Engineer: The target is a hemerythrin-like metal-binding protein from Dongia, and its site is a mostly helical surface together with the start of the chain. The binder is a 79-residue minibinder.

Target sequence: MYTLTPAMLTGIAQLDAEHHDLVAAINQLRAAEADGTASDCGKQLRRFRDLLATHFESEEIYLRLLNYPWAGHHADHHGSILTMLDQLQEALLGGERQPGGIAEECYSELLGTVLTMDLRFLNWHQELQSRSR

Starting binder: MTESEIIFLKVIIKILLAYLKKHPDDSEEYREAYRELRAVADILGDDDFDDYDYDYEDFIDFSYRDFRTLLKRFRRLIA

Structure prediction before any mutation:
Amino acid sequence: MYTLTPAMLTGIAQLDAEHHDLVAAINQLRAAEADGTASDCGKQLRRFRDLLATHFESEEIYLRLLNYPWAGHHADHHGSILTMLDQLQEALLGGERQPGGIAEECYSELLGTVLTMDLRFLNWHQELQSRSR
Amino acid sequence: MTESEIIFLKVIIKILLAYLKKHPDDSEEYREAYRELRAVADILGDDDFDDYDYDYEDFIDFSYRDFRTLLKRFRRLIA
């Protein structure tokens, strides 16, 4: 099973809880891949995609409330991930993509966004907190 | 090493490769990133990076501070 490693923790309880839920959804997708049916895999990929979109919307509102200067760039990156997942879903259900490796791709994308976009935000957020002292 | 840790290190390779591409090969930033890339490669037993995706160039504009934060997280994983 995939886990939320200590190196991925943001220290923001809401974000870390949401990332845990996303990893749980990825593990359900992984279980559906093991059964080998494109229909079951497609259902779990859609479930992960919709949960991720909800997480992205919540995060984007939070970034804009804080006046994060790069909130637009962060949201653009979120949009490109969701587009990739929609294309992957279409390929899976259309038969161009077989079940297998999809959960790993989703986990890698989550890691990538946490270690790049979220990391940049966390550094900015920490500096903001230091100044308000 | 868990499968999550292996995937984490592969993602680190992608980010390090993107960071290397943004810096001159005679810079401190390049040398530091290359040293860390070698460390990850040694852990994975992998020194062929042709299969790694460099898409992060368009979505990663790391400051030196951001790079240092990433290295701290990587070092915590392997400690």
């Amino acid at each position: 099973m995939y886990t939320l490693t200590p190196a991925m923790l943001t220290g923001i309880a809401q974000l870390d809880a949401e990332h845990h839920d996303l990893v749980a959804a990825i593990n359900q997708l992984r279980a559906a891949e093991a059964d080998g049916t494109a229909s079951d895999c497609g259902k779990q990929l859609r479930r992960f995609r919709d949960l991720l979109a909800t997480h992205f919307e919540s995060e984007e509102i939070y970034l804009r409330l804080l006046n994060y200067p790069w909130a637009g760039h962060h949201a653009d990156h979120h949009g490109s991930i969701l587009t990739m997942l929609d294309q992957l879903q279409e390929a899976l259900l259309g038969g161009e993509r077989q079940p297998g490796g999809i959960a790993e791709e989703c986990y890698s994308e989550l890691l990538g966004t946490v270690l790049t976009m979220d990391l940049r935000f966390l550094n900015w957020h920490q500096e903001l907190q230091s100044r308000s002292r | 090493m868990t499968e999550s840790e292996i995937i984490f290190l592969k993602v680190i390779i992608k980010i390090l490769l993107a960071y290397l591409k943004k810096h001159p090969d005679d810079s401190e930033e390049y040398r530091e990133a290359y040293r860390e890339l070698r460390a990850v490669a040694d852990i994975l037993g992998d020194d062929d990076f042709d299969d790694y995706d460099y898409d992060y160039e368009d979505f990663i504009d790391f400051s030196y501070r951001d790079f240092r934060t990433l290295l701290k997280r990587f070092r915590r994983l392997i400690a």

How do they meet?

Analyst: None of these binders has been made or tested, so every structure and binding effect is a prediction. The binder's first helix lies against target Tyr107, Leu111 and Leu115, a loop passes over target Thr116, and the third helix covers target Leu119 and Asn123. Each candidate is compared with its parent, the best design so far.

Engineer: What happens with Y56F in the loop, plus D66S and T69G in the third helix?

Analyst: They are predicted to weaken binding, so the parent stays. Ser66 keeps a hydrogen bond to target Asn123 but loses the packing against Leu119 and Arg120. Gly69 gives up threonine's bond to Asn123 and hardly reaches Leu119, while Phe56 shifts from target Gly112 to Thr116. The smaller helix residues may be responsible, but no substitution is isolated.

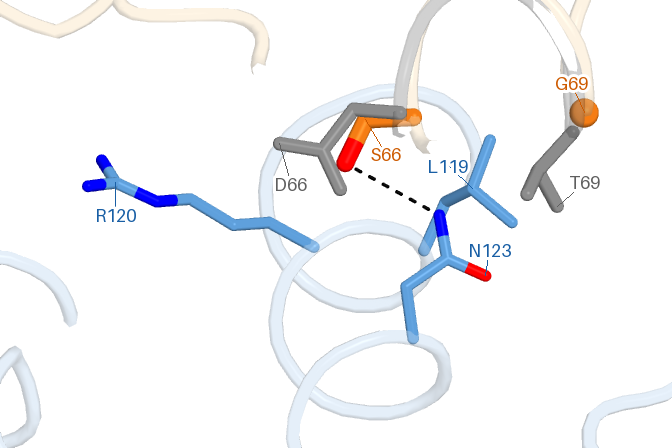
D66S and T69G beside target Leu119, Arg120 and Asn123, with old side chains gray, new ones orange and target residues blue. Each close-up shows one of several predicted models, with close polar atoms joined by dashes; only those that persist from model to model count as bonds in the text.

Engineer: And R73S, further along the third helix?

Analyst: Predicted binding is about the same, and it is not kept. Arginine rests against target Ala7 and hydrogen-bonds to the Leu9 backbone, whereas serine only grazes Ala7. Arginine's contacts seem to bring little net benefit.

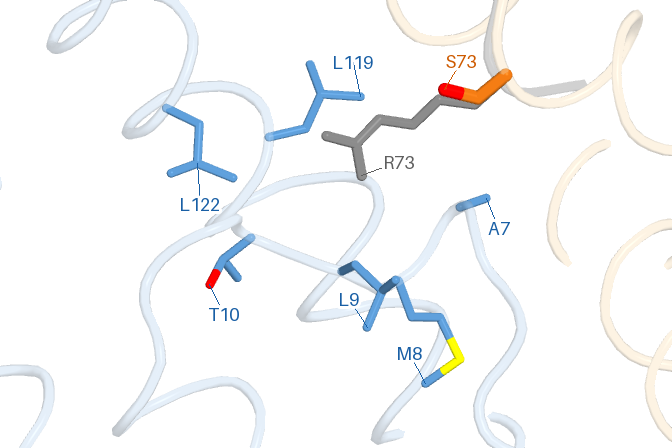
R73S near target Ala7, Leu9 and Leu119.

Engineer: What about Y56L in the loop?

Analyst: The calculation has no real preference, so Tyr56 stays. Leucine loses the ring's contact with target Gly112 and finds no steady replacement, suggesting that this contact is dispensable.

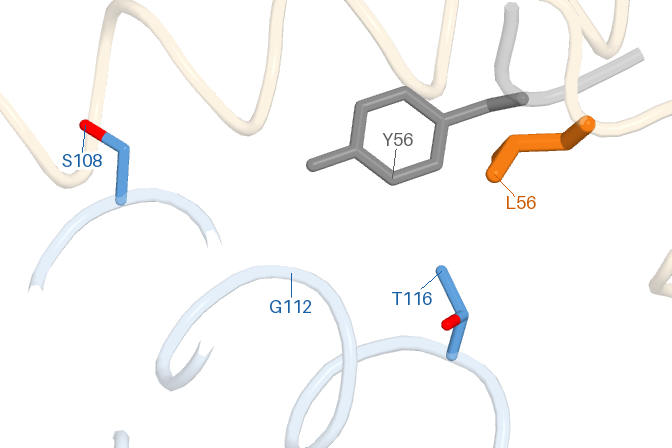
Y56L near target Ser108, Gly112 and Thr116.

Engineer: How does D61N, in the same loop, fare?

Analyst: It brings neither a predicted gain nor a loss, and is dropped. Aspartate only brushes target Arg120, while asparagine lies against Trp70 and Arg120 and bonds to the latter through its own backbone. Neighboring binder residues both gain and lose contacts, which may even things out.

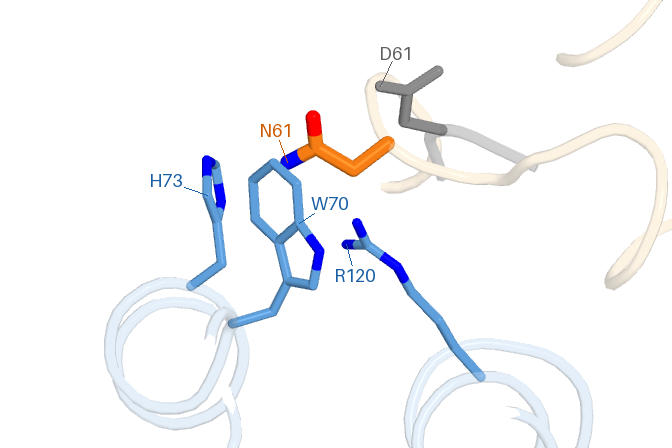
D61N with target Trp70, His73 and Arg120.

Engineer: Suppose E3K and F8Y in the first helix accompany L70F in the third?

Analyst: That is a large predicted loss, and the parent stands. Binder Glu3 forms a salt bridge with target Arg30 and a hydrogen bond to the Met1 backbone. Lysine loses both and puts a positive charge beside Arg30. Tyr8 keeps phenylalanine's contacts, but Phe70 loosens leucine's packing against target Leu115 and Leu119. Repulsion and poorer fit are both plausible causes.

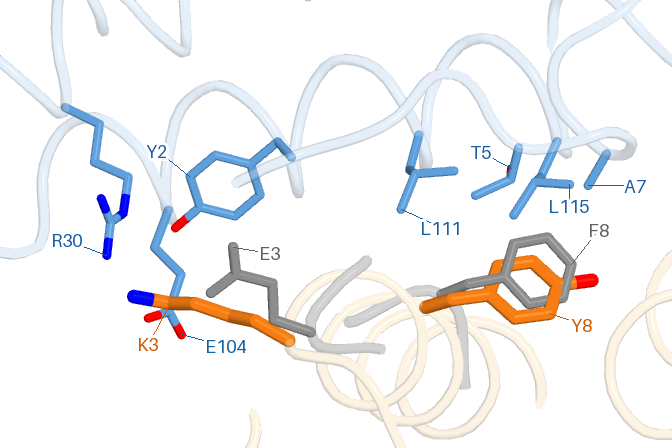
F8Y and E3K with target Tyr2, Ala7, Arg30, Leu111 and Leu115.

Engineer: What does R73E do?

Analyst: It makes a poorer predicted binder and is discarded. Glutamate still touches target Ala7 but loses the bond to the Leu9 backbone. Serine loses that bond without penalty, so the negative charge, perhaps unwelcome near backbone carbonyls, is the likelier cause.

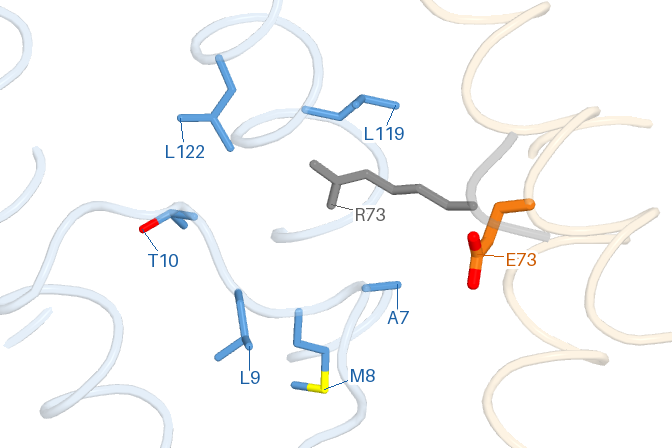
R73E beside target Ala7 and Leu9.

Engineer: And E57P and F62M in the loop, together with R73I?

Analyst: This candidate is about as likely to bind as the parent, by the model, so none carries forward. Met62 loses phenylalanine's contact with target Thr116, which Pro57 only skims. Ile73 loses the bond to target Leu9 and scarcely meets Ala7. New packing elsewhere, including binder Ile60 against target Met117, may compensate.

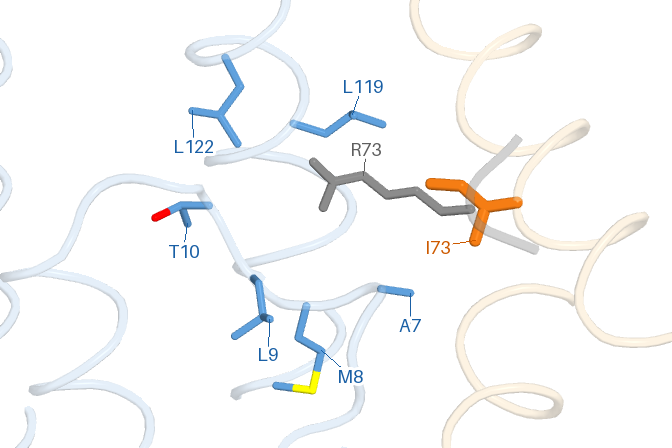
R73I near target Ala7, Leu9 and Leu119.

Engineer: What about R73K?

Analyst: It is predicted to strengthen binding, and this candidate becomes the parent. Lysine hydrogen-bonds to the backbone of target Ala7 instead of Leu9, and lies against Leu119. It keeps the positive charge, and its slimmer end may let it satisfy a carbonyl while its carbon chain covers the leucine.

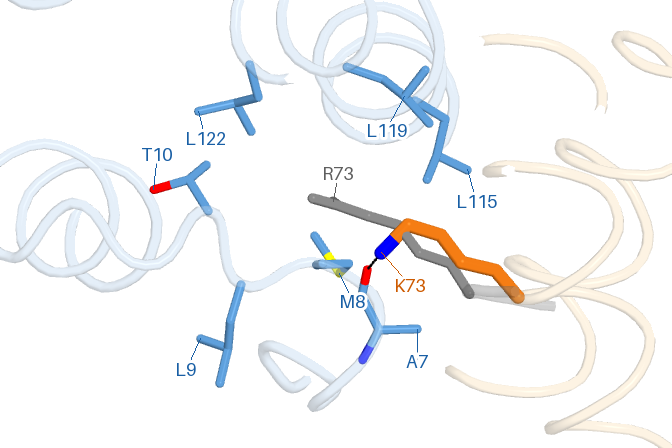
R73K with target Ala7, Leu9 and Leu119.

Engineer: How does D58F in the loop compare?

Analyst: Predicted binding hardly moves, so Asp58 stays. Aspartate just reaches target His73. Phenylalanine bonds to it through the binder backbone and spreads across target His73, Asp76, His77 and Ser80. The contacts do not explain why this brings no gain.

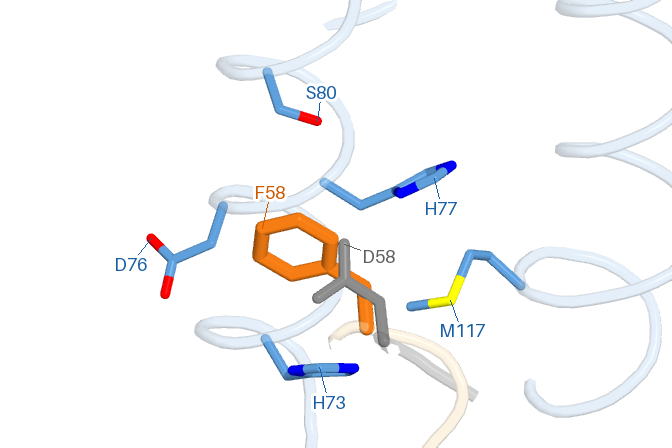
D58F beside target His73, Asp76, His77 and Ser80.

Engineer: And T69L in the third helix?

Analyst: The calculation disfavors it, and threonine stays. Leucine preserves the packing against target Leu119 but has no hydroxyl to bond with Asn123. Binder Asp66 also loses contact with Leu119. Extra hydrophobic bulk apparently cannot replace the polar link.

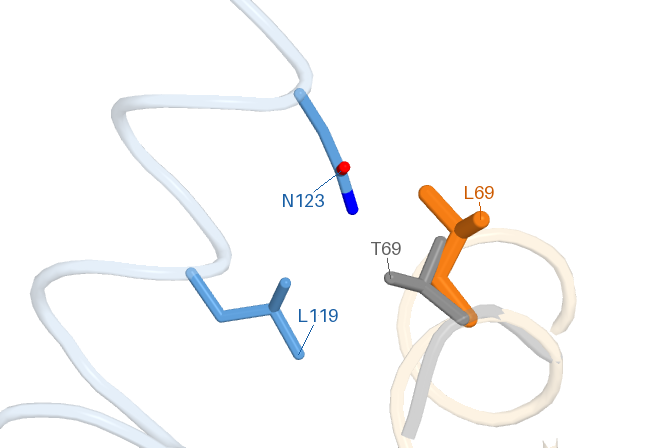
T69L with target Leu119 and Asn123.

Engineer: What comes of the loop substitutions S27G, D58S and F62M?

Analyst: There is no appreciable predicted change, and the parent remains. Binder position 27 has no steady target contact either way, and Ser58 trades a faint touch on target His73 for one on His77. Met62 loses the ring's packing against target Thr116 and Leu119, a loss whose lack of effect is unexplained.

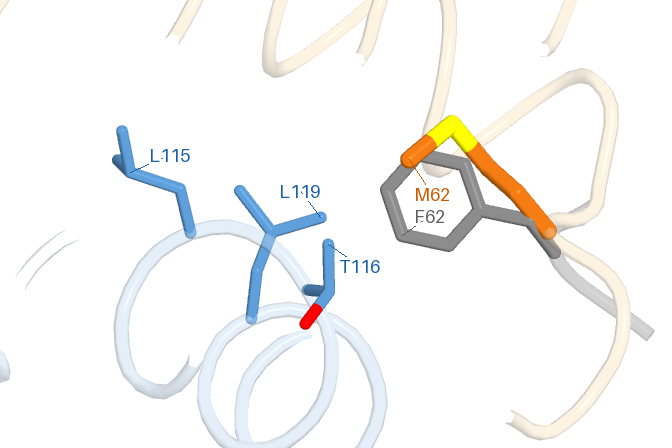
F62M near target Leu115, Thr116 and Leu119.

Engineer: How about T69D?

Analyst: It is a predicted loss and is set aside. Aspartate keeps the hydrogen bond to target Asn123 but leaves Leu119, as do binder Asp66 and Lys73. A carboxylate probably suits that hydrophobic neighbor less than threonine's methyl group does.

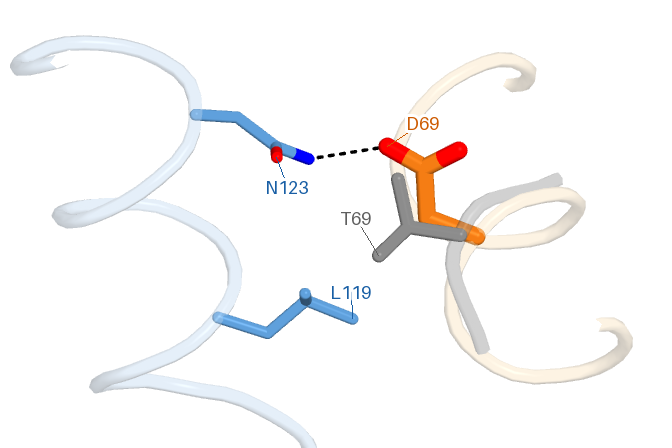
T69D beside target Leu119 and Asn123.

Engineer: What if the loop takes D58S, F59V and F62W?

Analyst: The result is a better predicted binder, and all three carry forward. Trp62 retains phenylalanine's contacts with target Thr116 and Leu119, extends to Arg120, and hydrogen-bonds to the Thr116 backbone. Ser58 now rests on Thr116, while position 59 still only grazes it. Tryptophan's larger ring and NH donor offer an attractive explanation, but the credit belongs to the set.

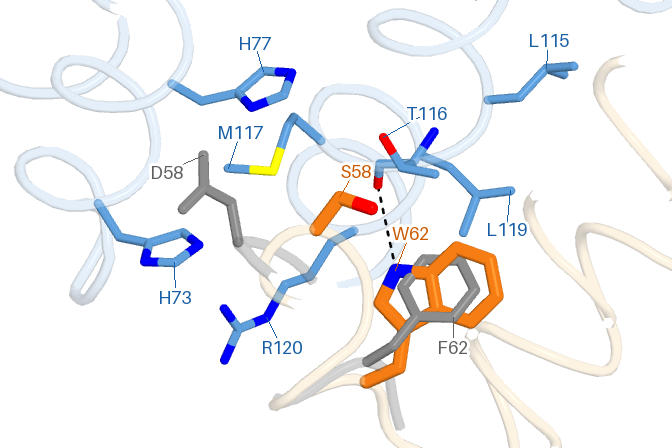
F62W and D58S with target His73, Thr116, Leu119 and Arg120.

Engineer: And I12V in the first helix, D55E in the loop and Y64P in the third helix?

Analyst: Together they are predicted to weaken binding, so none is kept. Val12 and Glu55 lose marginal contacts with target Leu115 and His77, respectively, and binder Ser58 leaves target Thr116. Position 64 has no steady target contact either way, though proline could disturb the local backbone. The contacts do not settle the cause.

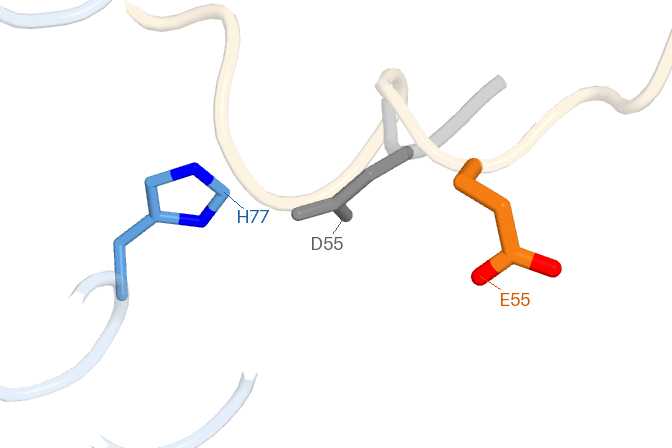
D55E near target His77.

Engineer: What about V40I in the second helix, with S58E and K73I?

Analyst: That candidate is less likely to bind, by the model, and is dropped. Ile40, like valine, makes no steady target contact. Glu58 moves from target Thr116 to Met117 and His77, hydrogen-bonding to the histidine. Ile73 touches target Ala7 and Leu115 but lacks lysine's bond to the Ala7 backbone and its Leu119 contact, which may contribute to the loss.

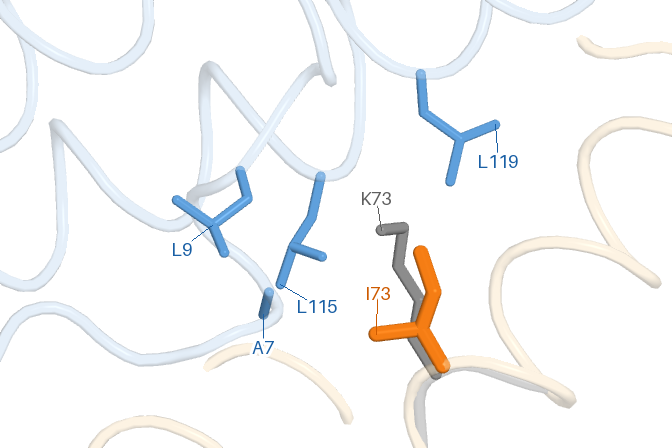
K73I with target Ala7, Leu115 and Leu119.

Engineer: How do F8N, D55H and D66K fare together?

Analyst: They are strongly disfavored by the calculation, and the parent holds. Asn8 bonds to target Thr5 and Tyr107 but abandons the ring's contacts with Ala7 and Leu115. Lys66 loses the bond to target Asn123 and the packing against Leu119 and Arg120. His55 gains a bond to target Glu109. The new polar contacts seem unable to repay the losses on both helices.

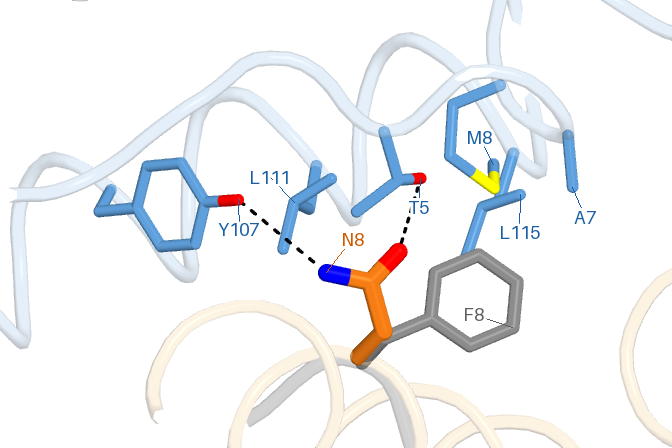
F8N among target Thr5, Ala7, Tyr107, Leu111 and Leu115.

Engineer: And F8K alone?

Analyst: It gives a poorer predicted binder, so Phe8 stays. Lysine bonds to target Thr3 and touches Thr5, Tyr107 and Leu111, but it too leaves Ala7 and Leu115. This isolated substitution suggests that the patch prefers a broad hydrophobic ring.

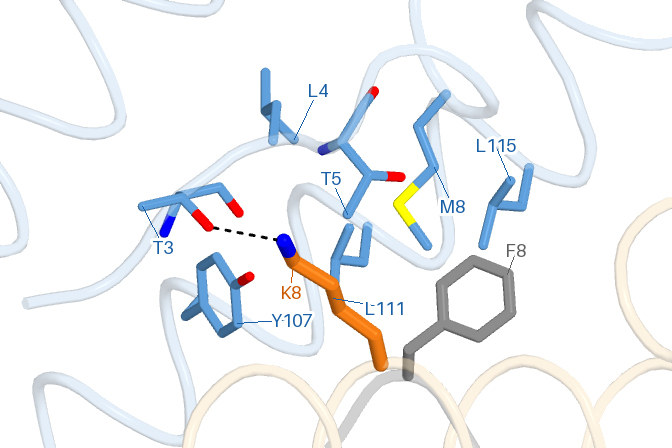
F8K among target Thr3, Thr5, Tyr107, Leu111 and Leu115.

Engineer: What does D61L do in the loop?

Analyst: It is a predicted gain and joins the parent. The backbone bond to target Arg120 persists, while packing shifts from Arg120 to target Trp70 and His73, whose rings suit a nonpolar side chain. Binder Asp66 also gains a salt bridge with Arg120. Asparagine reaches Trp70 without benefit in an earlier parent, so hydrophobic character may matter more than simply making contact.

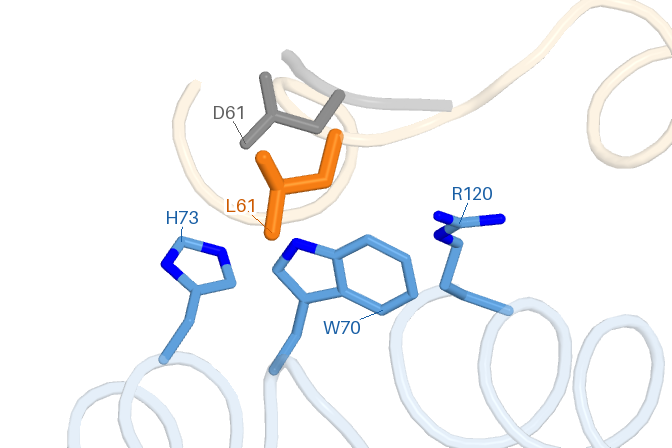
D61L with target Trp70, His73 and Arg120.

Engineer: And T69N?

Analyst: It is predicted to weaken binding and is not adopted. Asparagine bonds to target Asn123 and lies against it, but loses Leu119. Binder Arg65 also loses its bond to target Gln126. Among the residues tried here, only threonine both packs against Leu119 and bonds to Asn123, which probably explains its advantage.

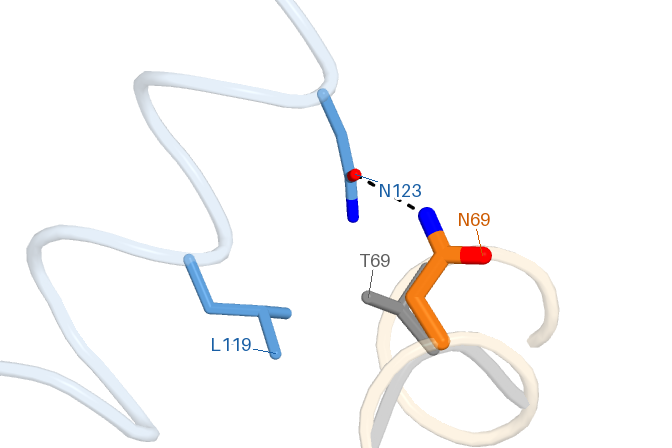
T69N near target Leu119 and Asn123.

Engineer: Which design is best overall?

Analyst: The one carrying D58S, F59V, D61L, F62W and R73K. It is a far better predicted binder than the start, and its interface is modelled with confidence.

Final binder: MTESEIIFLKVIIKILLAYLKKHPDDSEEYREAYRELRAVADILGDDDFDDYDYDYESVILWSYRDFRTLLKKFRRLIA

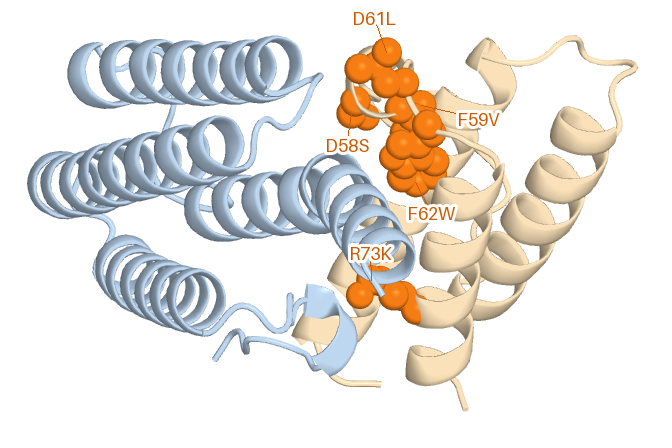
The whole final complex, with the target pale blue, the binder pale orange and side chains that differ from the start as orange spheres.

Engineer: So what does this target want from a binder?

Analyst: On the first helix, the predictions favor a hydrophobic face, with Phe8 covering target Ala7, Leu111 and Leu115, and an acidic Glu3 opposite target Arg30. Binder Ile7, Val11 and Ile15 extend that face, though no candidate varies them.

In the loop, they favor nonpolar Leu61 against target Trp70 and His73, and Trp62 across target Thr116, Leu119 and Arg120, in company with binder Ser58 and Val59.

On the third helix, they favor side chains that combine packing with hydrogen bonding. Asp66 and Thr69 each link target Leu119 and Asn123, and Lys73 links target Leu119 and the Ala7 backbone. Binder Leu70 adds hydrophobic cover, and Arg65 pairs with target Glu127.

The predictions argue against lysine at binder position 8, glutamate at 73, and replacements for Thr69 that do only half its job. Less certainly, because the evidence comes from combined substitutions, they disfavor asparagine at 8 and positive charge at 3 or 66.